# Tuning a minibinder against a bacterial SH3 protein

The starting design is a largely helical minibinder of 93 residues, and modelling finds no reliable way to seat it on its target. That target is ligand-binding protein SH3 from Enterobacterales, or possibly one domain of it.

Target sequence: MAWCKAVLSPASVTHDYTSAYPDPIAVSKGERVLISHCDLQWRGWVWVTLASGKSGWAPQQLFSALSSHEGLCREDYCAHELTVRTGETLTILNALNGWYYAQKADGERGWLPQECATLL

Starting binder sequence: QFSNDPEELFEVVARVIEEMLRSEDPAEQAEAAVRLMENTLGPYMSRGHAAELRRELQSVAGMEPEAAAREAREILERAREAFLRERERRRQQ

This is the structural model for those sequences.
């Protein structure tokens, strides 16, 4: 992901995390979206609603602003979150806005809070 | 550059729903429009106002596209006005 900082580091899960979104949104490069509000706890995450009406969290850096409530998606994005257990080893690919984008041993990729893992 | 102030959001949502209903069959698009409204404006409205807005938007499904689009814009404009009145009332308390 060109719009966030590469980490490329192994990490160990220190707290279980269960995905909150079993049906995550996916946004395509060039797609226009509505952005209704910014997360008060997780700074930099915005609530995005697609033309289909489907919604989810996405990093604000993903979008060029068309207005204060409209964005143009810069790159393909999936909001999929990993479900992980303490002791599991992950490969951290990127870090953004308090979250890691990581890969599990089986190749599954997704987001998890940085507080749930420690870089090795 | 993105905002937590919903005043402009009402207008943007109205424009998007109007375009949706004008471009596509309202019978097919009304539920998508409701879902879009709920997921964008819902956090800023009381449960009662949101339920009323849902019912009003569902009612456009039986209309022709141009009529549905006009009615949806009026529905959302009224919702915006109601939101602004309630916000002003709270400031005066």
């Amino acid at each position: 992901m060109a719009w966030c900082k590469a980490v490329l580091s192994p990490a160990s899960v220190t707290h279980d995390y269960t995905s909150a979104y079993p049906d995550p949104i996916a946004v395509s490069k060039g797609e226009r979206v509505l952005i209704s509000h910014c997360d008060l706890q997780w700074r930099g995450w915005v609530w995005v609603t697609l033309a289909s009406g489907k919604s989810g969290w996405a990093p604000q850096q993903l979008f060029s602003a068309l207005s204060s409530h409209e964005g143009l998606c810069r790159e393909d994005y999936c909001a999929h979150e990993l479900t992980v257990r303490t002791g599991e080893t992950l490969t951290i690919l990127n870090a953004l806005n308090g979250w890691y984008y990581a890969q599990k041993a089986d190749g599954e990729r997704g987001w998890l809070p940085q507080e749930c893992a420690t870089l090795l | 550059q993105f905002s937590n102030d919903p005043e402009e959001l009402f207008e943007v949502v109205a424009r998007v729903i109007e375009e949706m209903l004008r471009s596509e069959d309202p019978a097919e698009q009304a539920e998508a429009a409701v879902r879009l409204m709920e997921n964008t404006l819902g956090p800023y409205m009381s449960r009662g106002h949101a339920a009323e807005l849902r019912r009003e938007l569902q009612s456009v499904a039986g209309m022709e596209p141009e009529a549905a689009a006009r009615e949806a814009r009026e529905i959302l404009e009224r919702a915006r006005e109601a939101f602004l009145r309630e916000r002003e009332r709270r400031r005066q308390q």

All structures and binding effects described here are computed, and none has been measured in an experiment. Each variant is made from, and compared with, the best design so far, called the incumbent. Mutations always refer to the binder.

## 1. L9Q

What happens when L9Q puts a polar amide in place of a leucine in the binder's first helix?

L9Q gives a poorer predicted binder, so the starting design remains the incumbent. Neither design has a dependable pose, which leaves no contacts to compare. The shape or nonpolar surface of leucine may be useful here, either to the fold or to an interface.

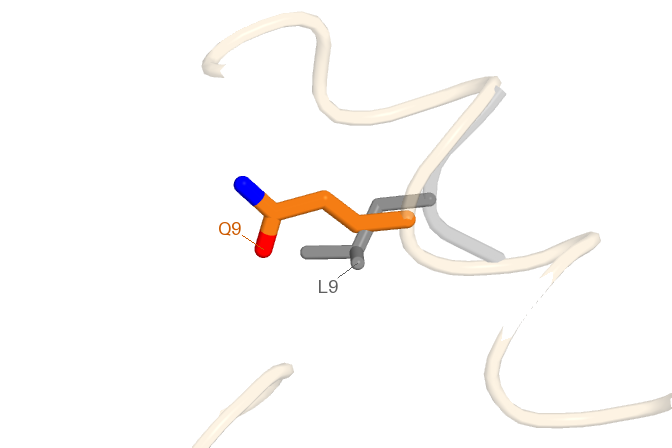
The L9Q site, with the old binder overlaid on the new pose, the old side chain gray and the new one orange; target residues, blue in close-ups, are too distant to appear. Throughout, dashed lines are the polar contacts of just the one model drawn; the text counts only contacts that most of the models share.

## 2. N4R+R35K

How does the design fare with N4R+R35K, which adds a positive charge to the N-terminal loop and exchanges one basic residue for another in the second helix?

The pair makes a poorer predicted binder and is dropped. Lysine keeps the charge of arginine but offers fewer hydrogen-bond donors, while arginine is much longer than asparagine. With no settled pose and both changes made together, neither can be singled out.

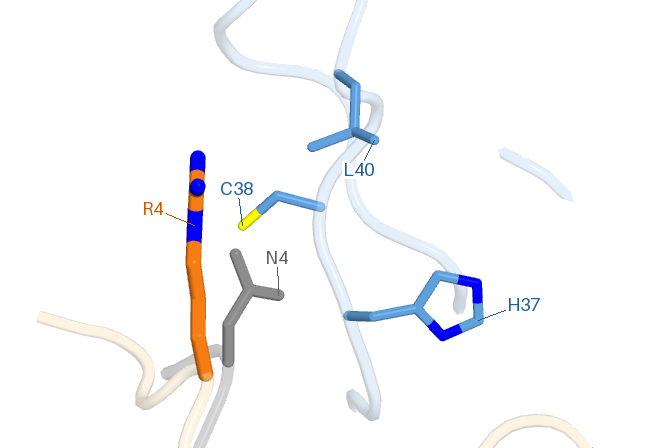
N4R shown with target residues H37, C38 and L40.

## 3. Q1H

Does Q1H, which places an imidazole ring at the binder's N-terminus, alter predicted binding?

The Q1H variant is about as good a predicted binder as the incumbent, which stays. Placement on the target is uncertain before and after. Chain ends are often mobile, which could explain the indifference.

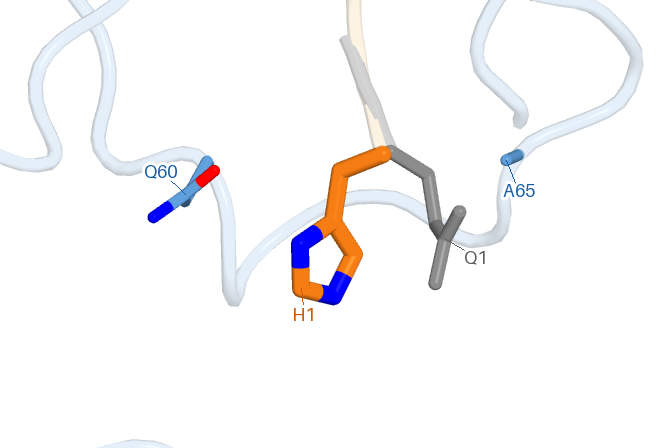
Q1H shown with target residues Q60 and A65.

## 4. L9T

What follows from L9T, which puts a small, branched side chain with a hydroxyl in the first helix?

A poorer predicted binder results, and leucine is retained. There is still no trustworthy pose to interpret. Threonine has less nonpolar surface than leucine and suits helices less well, so this result and L9Q both fit a preference for a leucine-like side chain.

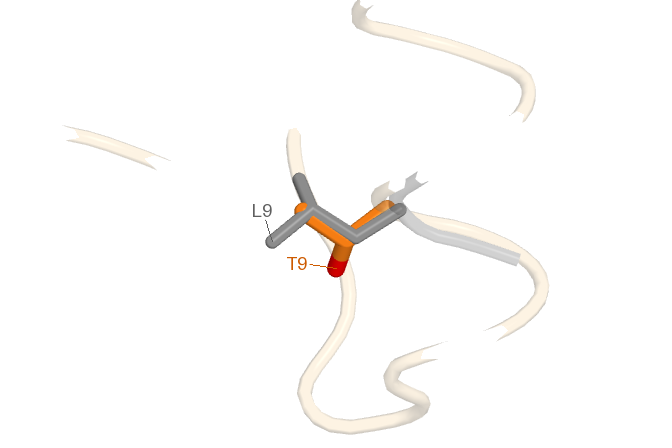
L9T with the old binder overlaid on the new pose and no target residue near enough to draw.

## 5. N4V

What is the effect of N4V, exchanging a polar loop residue for a small hydrophobic one?

N4V leaves the design neither a better nor a poorer predicted binder to any clear degree, and it is not adopted. The docking remains unresolved, so the tie says little about what this position could do in a well-seated binder.

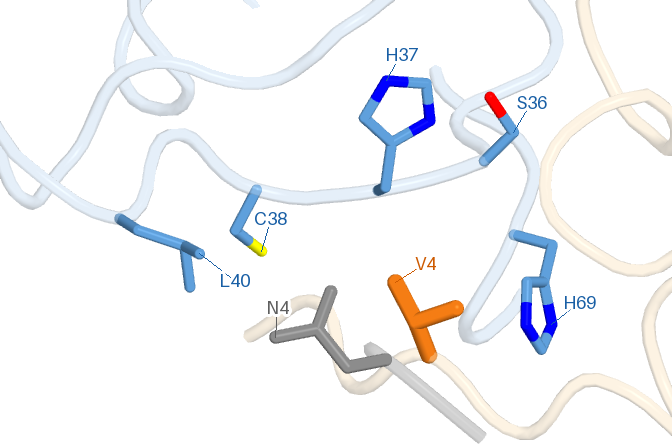
N4V shown with target residues S36, H37, C38, L40 and H69.

## 6. L9M

How does L9M fare, with a flexible nonpolar chain of about leucine's size in the first helix?

The L9M variant is a poorer predicted binder, and the incumbent stands. No reliable contacts account for this. Since glutamine, threonine and methionine all fall short, hydrophobicity alone seems insufficient, and leucine's particular branched shape may matter.

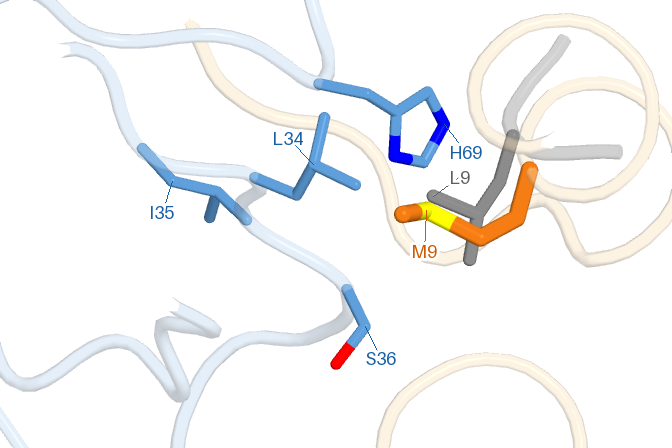
L9M shown with target residues L34, I35, S36 and H69.

## 7. S3N+E8Y

What comes of S3N+E8Y, which enlarges a polar loop residue and replaces an acid in the first helix with an aromatic ring?

Together they yield a poorer predicted binder, so neither is kept. Both designs lack a convincing position on the target. The cost could come from the altered loop, the lost charge or the added bulk.

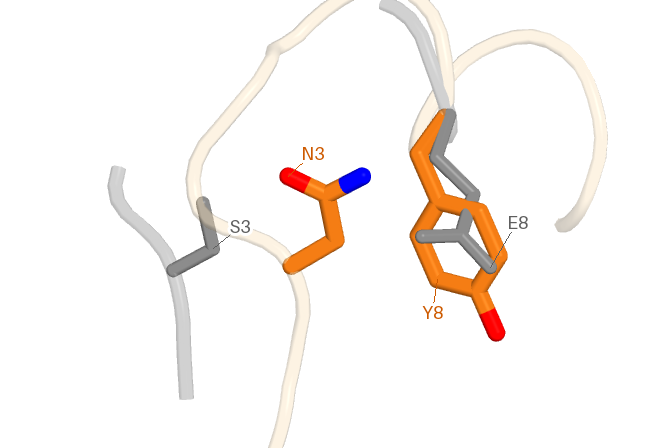
S3N+E8Y with the old binder overlaid on the new pose and no target residue within drawing range.

## 8. L9N+V16K

How does the design respond to L9N+V16K, which turns two hydrophobic residues of the first helix into an amide and a positive charge?

It becomes a poorer predicted binder, and the pair is discarded. The pose is again undetermined. Losing leucine at binder position 9 is a plausible cause, given the single mutations there, but V16K may also contribute.

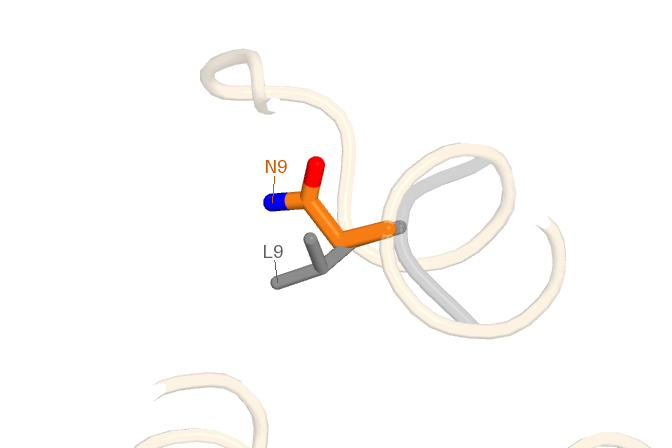
L9N with the old binder overlaid on the new pose and no target residue close enough to show.

## 9. S3H+L9H

What does S3H+L9H do, placing histidines in both the N-terminal loop and the first helix?

This variant is a poorer predicted binder than the starting design, which remains the incumbent. Neither offers contacts firm enough to read. The outcome agrees with a preference for binder L9, although the effect of S3H cannot be separated.

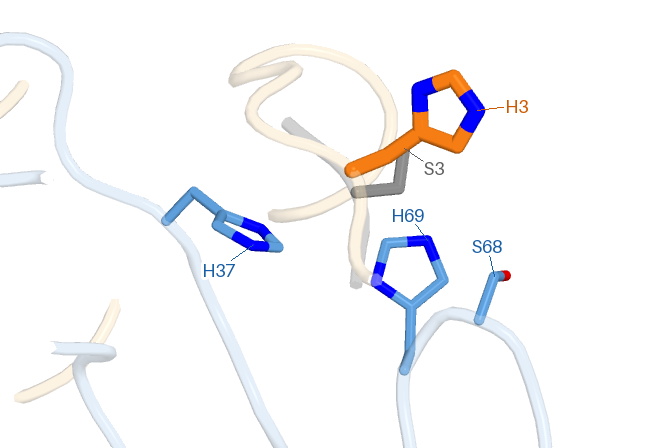
S3H shown with target residues H37, S68 and H69.

## 10. M20Q

What happens when M20Q replaces a methionine in the first helix with a polar side chain of similar length?

M20Q produces a better predicted binder and becomes the incumbent. Where the methionine design had no dependable pose, binder Q20 now forms a hydrogen bond to the backbone of A51, in a target loop.

Loops often expose backbone groups that an amide can pair with far more readily than methionine can. Such a directional bond may help fix the binder in one orientation.

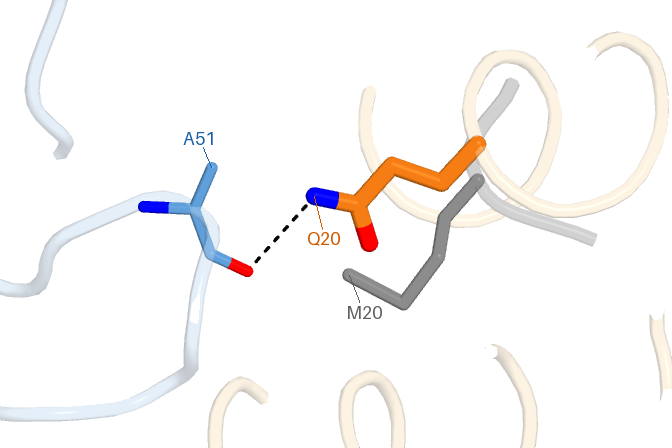
M20Q shown with target residue A51.

## 11. F2Y

With Q20 in place, what is the effect of F2Y, which adds a hydroxyl to a ring in the N-terminal loop?

F2Y gives a roughly equal predicted binder, so phenylalanine stays. Binder F2 rests against target I35, Q60, F63, A65, S68 and G71. Of these, tyrosine keeps only I35 and S68, and the backbone-to-backbone hydrogen bond between binder S3 and target S68 disappears.

The thinner contacts do not explain the tie. Retaining an aromatic ring against target I35 may be enough.

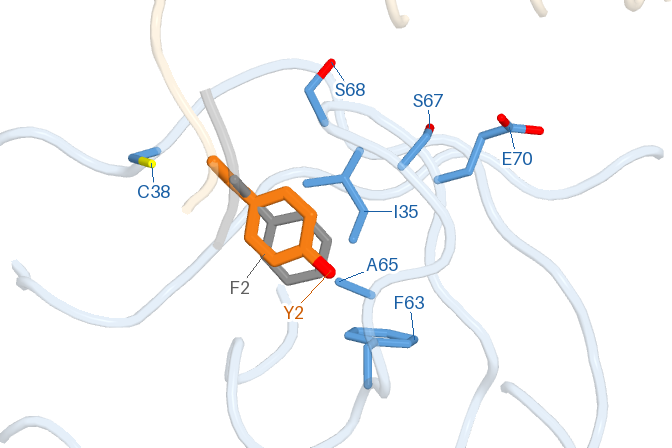
F2Y shown with target residues including I35, F63, A65 and S68.

## 12. F2N

How does F2N fare, putting a short amide at the same loop position?

The F2N variant is a far poorer predicted binder and is rejected. The ring's packing against target I35, F63, A65 and their neighbors gives way to a complex with no reliable pose. Asparagine is probably too small and polar to cover this largely nonpolar patch, which suggests that the ring acts as an anchor.

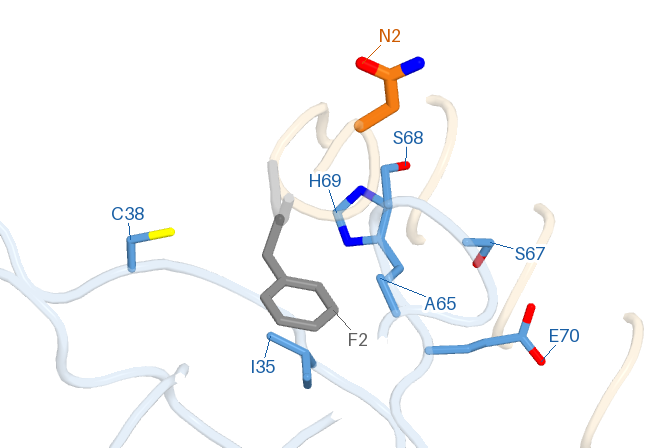
F2N overlaid on the earlier design's pose, with target residues including I35, C38, A65 and S68.

## 13. F2M+V12I

What results from F2M+V12I, two hydrophobic exchanges in the N-terminal loop and first helix?

The combination is a poorer predicted binder, leaving the M20Q design as incumbent. Beforehand, binder F2 covers its patch and binder V12 lies against target E70. Afterward, the binder cannot be placed with confidence.

Methionine lacks the flat, rigid face shared by phenylalanine and tyrosine, so the result fits a need for an aromatic ring. The extra bulk of V12I could also be responsible.

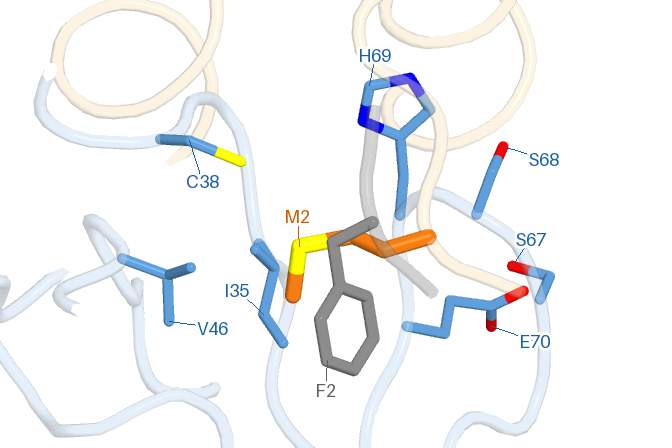
F2M overlaid on the earlier design's pose, with target residues including I35, C38, V46 and S68.

## 14. Y44L

What does Y44L do, substituting leucine for a tyrosine in the loop after the second helix?

Y44L makes the design a poorer predicted binder, and tyrosine is retained. In the incumbent, binder Y44 hydrogen-bonds to the backbone of S36, in a target strand. Leucine's side chain cannot make that bond, and the pose becomes uncertain. Either the hydroxyl or the ring's bulk may be helping to seat this design.

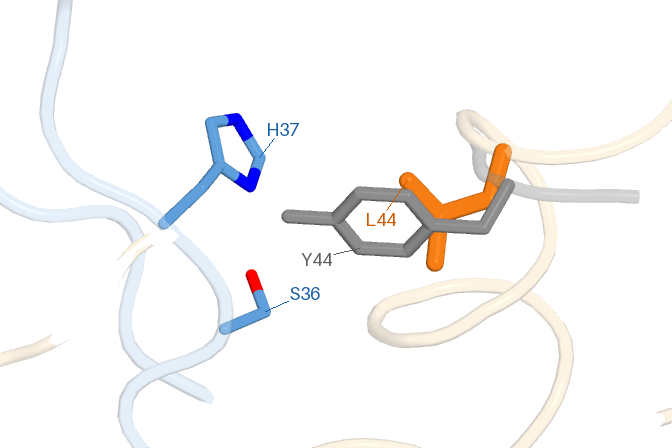
Y44L shown with target residues S36 and H37.

## 15. G48E+Q58E

How does G48E+Q58E, which introduces two glutamates into the third helix, affect the design?

A far better predicted binder emerges and takes over as incumbent, carrying both mutations alongside M20Q. Neither position touches the target consistently, before or after, so direct contacts do not explain the gain.

Glutamate favors helices much more than glycine does, and the new charges might pair with the binder's own basic residues. A steadier fold is therefore one possibility, but neither mutation can be credited alone.

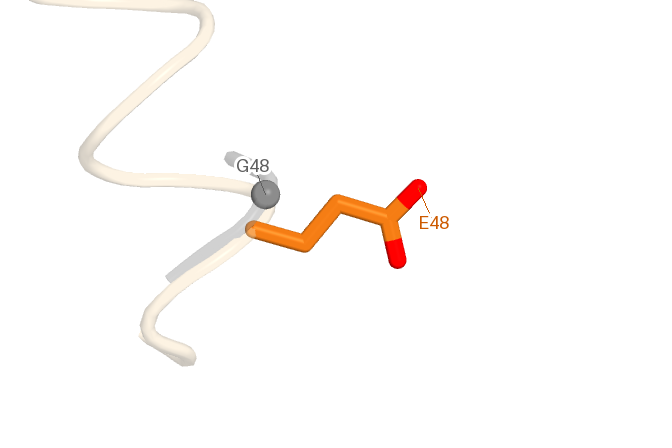
G48E, with no target residue near enough to be drawn.

## 16. L36I

What happens when L36I moves the branch point of a hydrophobic side chain in the second helix?

With L36I the design is a better predicted binder, and the mutation is kept. Binder L36 leans on target L34, whereas I36 meets target T49 and A51. Binder Q20 also gains packing against target A51, and binder A32 against target S52, while the hydrogen bond from binder Y44 to target S36 is lost.

The new shape appears to settle the binder against the target loop containing A51 and S52, which may outweigh the lost bond.

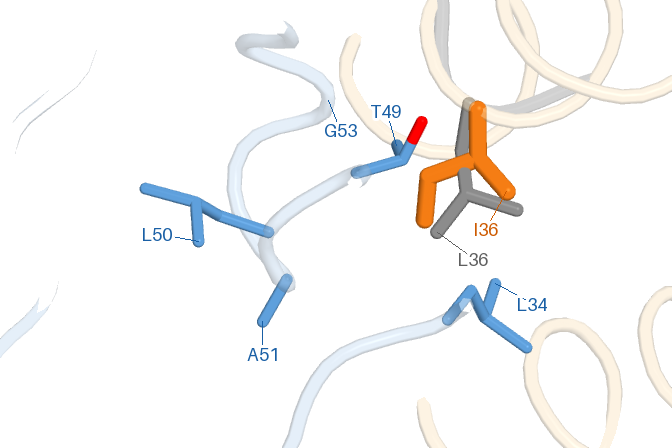
L36I shown with target residues L34, T49, L50, A51 and G53.

## The resulting design

The best design overall carries M20Q+L36I+G48E+Q58E. It is a far better predicted binder than the starting design, and its interface is modelled with confidence.

Final binder sequence: QFSNDPEELFEVVARVIEEQLRSEDPAEQAEAAVRIMENTLGPYMSREHAAELRRELESVAGMEPEAAAREAREILERAREAFLRERERRRQQ

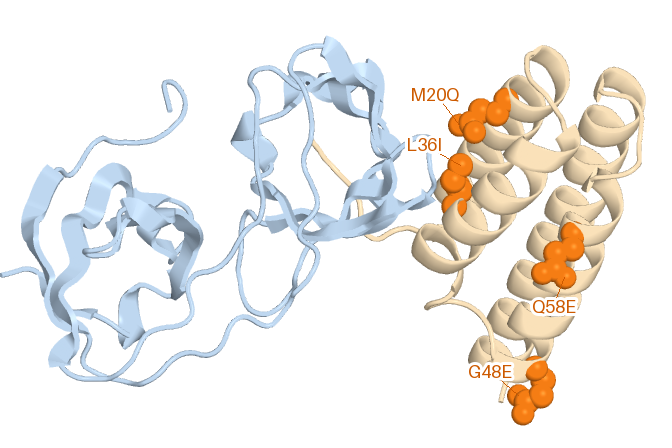
The whole final complex, with the target pale blue, the binder pale orange and the side chains of M20Q+L36I+G48E+Q58E as orange spheres.

## What this target wants from a binder

The predictions favor an aromatic ring at binder position 2, lying against target I35, Q60, F63 and A65. Phenylalanine and tyrosine fare about equally. In the final model, hydrogen bonds secure the rest of this loop, joining binder S3 to target S68, binder N4 to target C38 and binder D5 to target H69, each through at least one backbone group.

Along the first helix, the predictions favor leucine at position 9, which ends up against target S36 and H69, and glutamine at position 20, whose amide reaches the backbone of target A51. Binder E8 hydrogen-bonds to target S68, binder V12 touches target H69 and E70, and binder V16 meets target L34. Binder R15 forms a salt bridge with target E70, though it also lies near the like-charged target R32. No variant isolates these last four binder residues.

In the second helix, isoleucine is favored over leucine at position 36, facing target T49 and A51. Around it, binder A32 and R35 engage the target's S52–G53 loop, binder N39 hydrogen-bonds to target W47, G53 and S55, and binder T40 sits against target L34, S36 and T49. Away from the interface, the glutamates at binder positions 48 and 58 are favored as a pair.

The predictions argue against a small polar residue at binder position 2 and against replacing binder L9, even with methionine. They also disfavor leucine at binder position 44 in the design where it is tried, although the final model does without that tyrosine's hydrogen bond.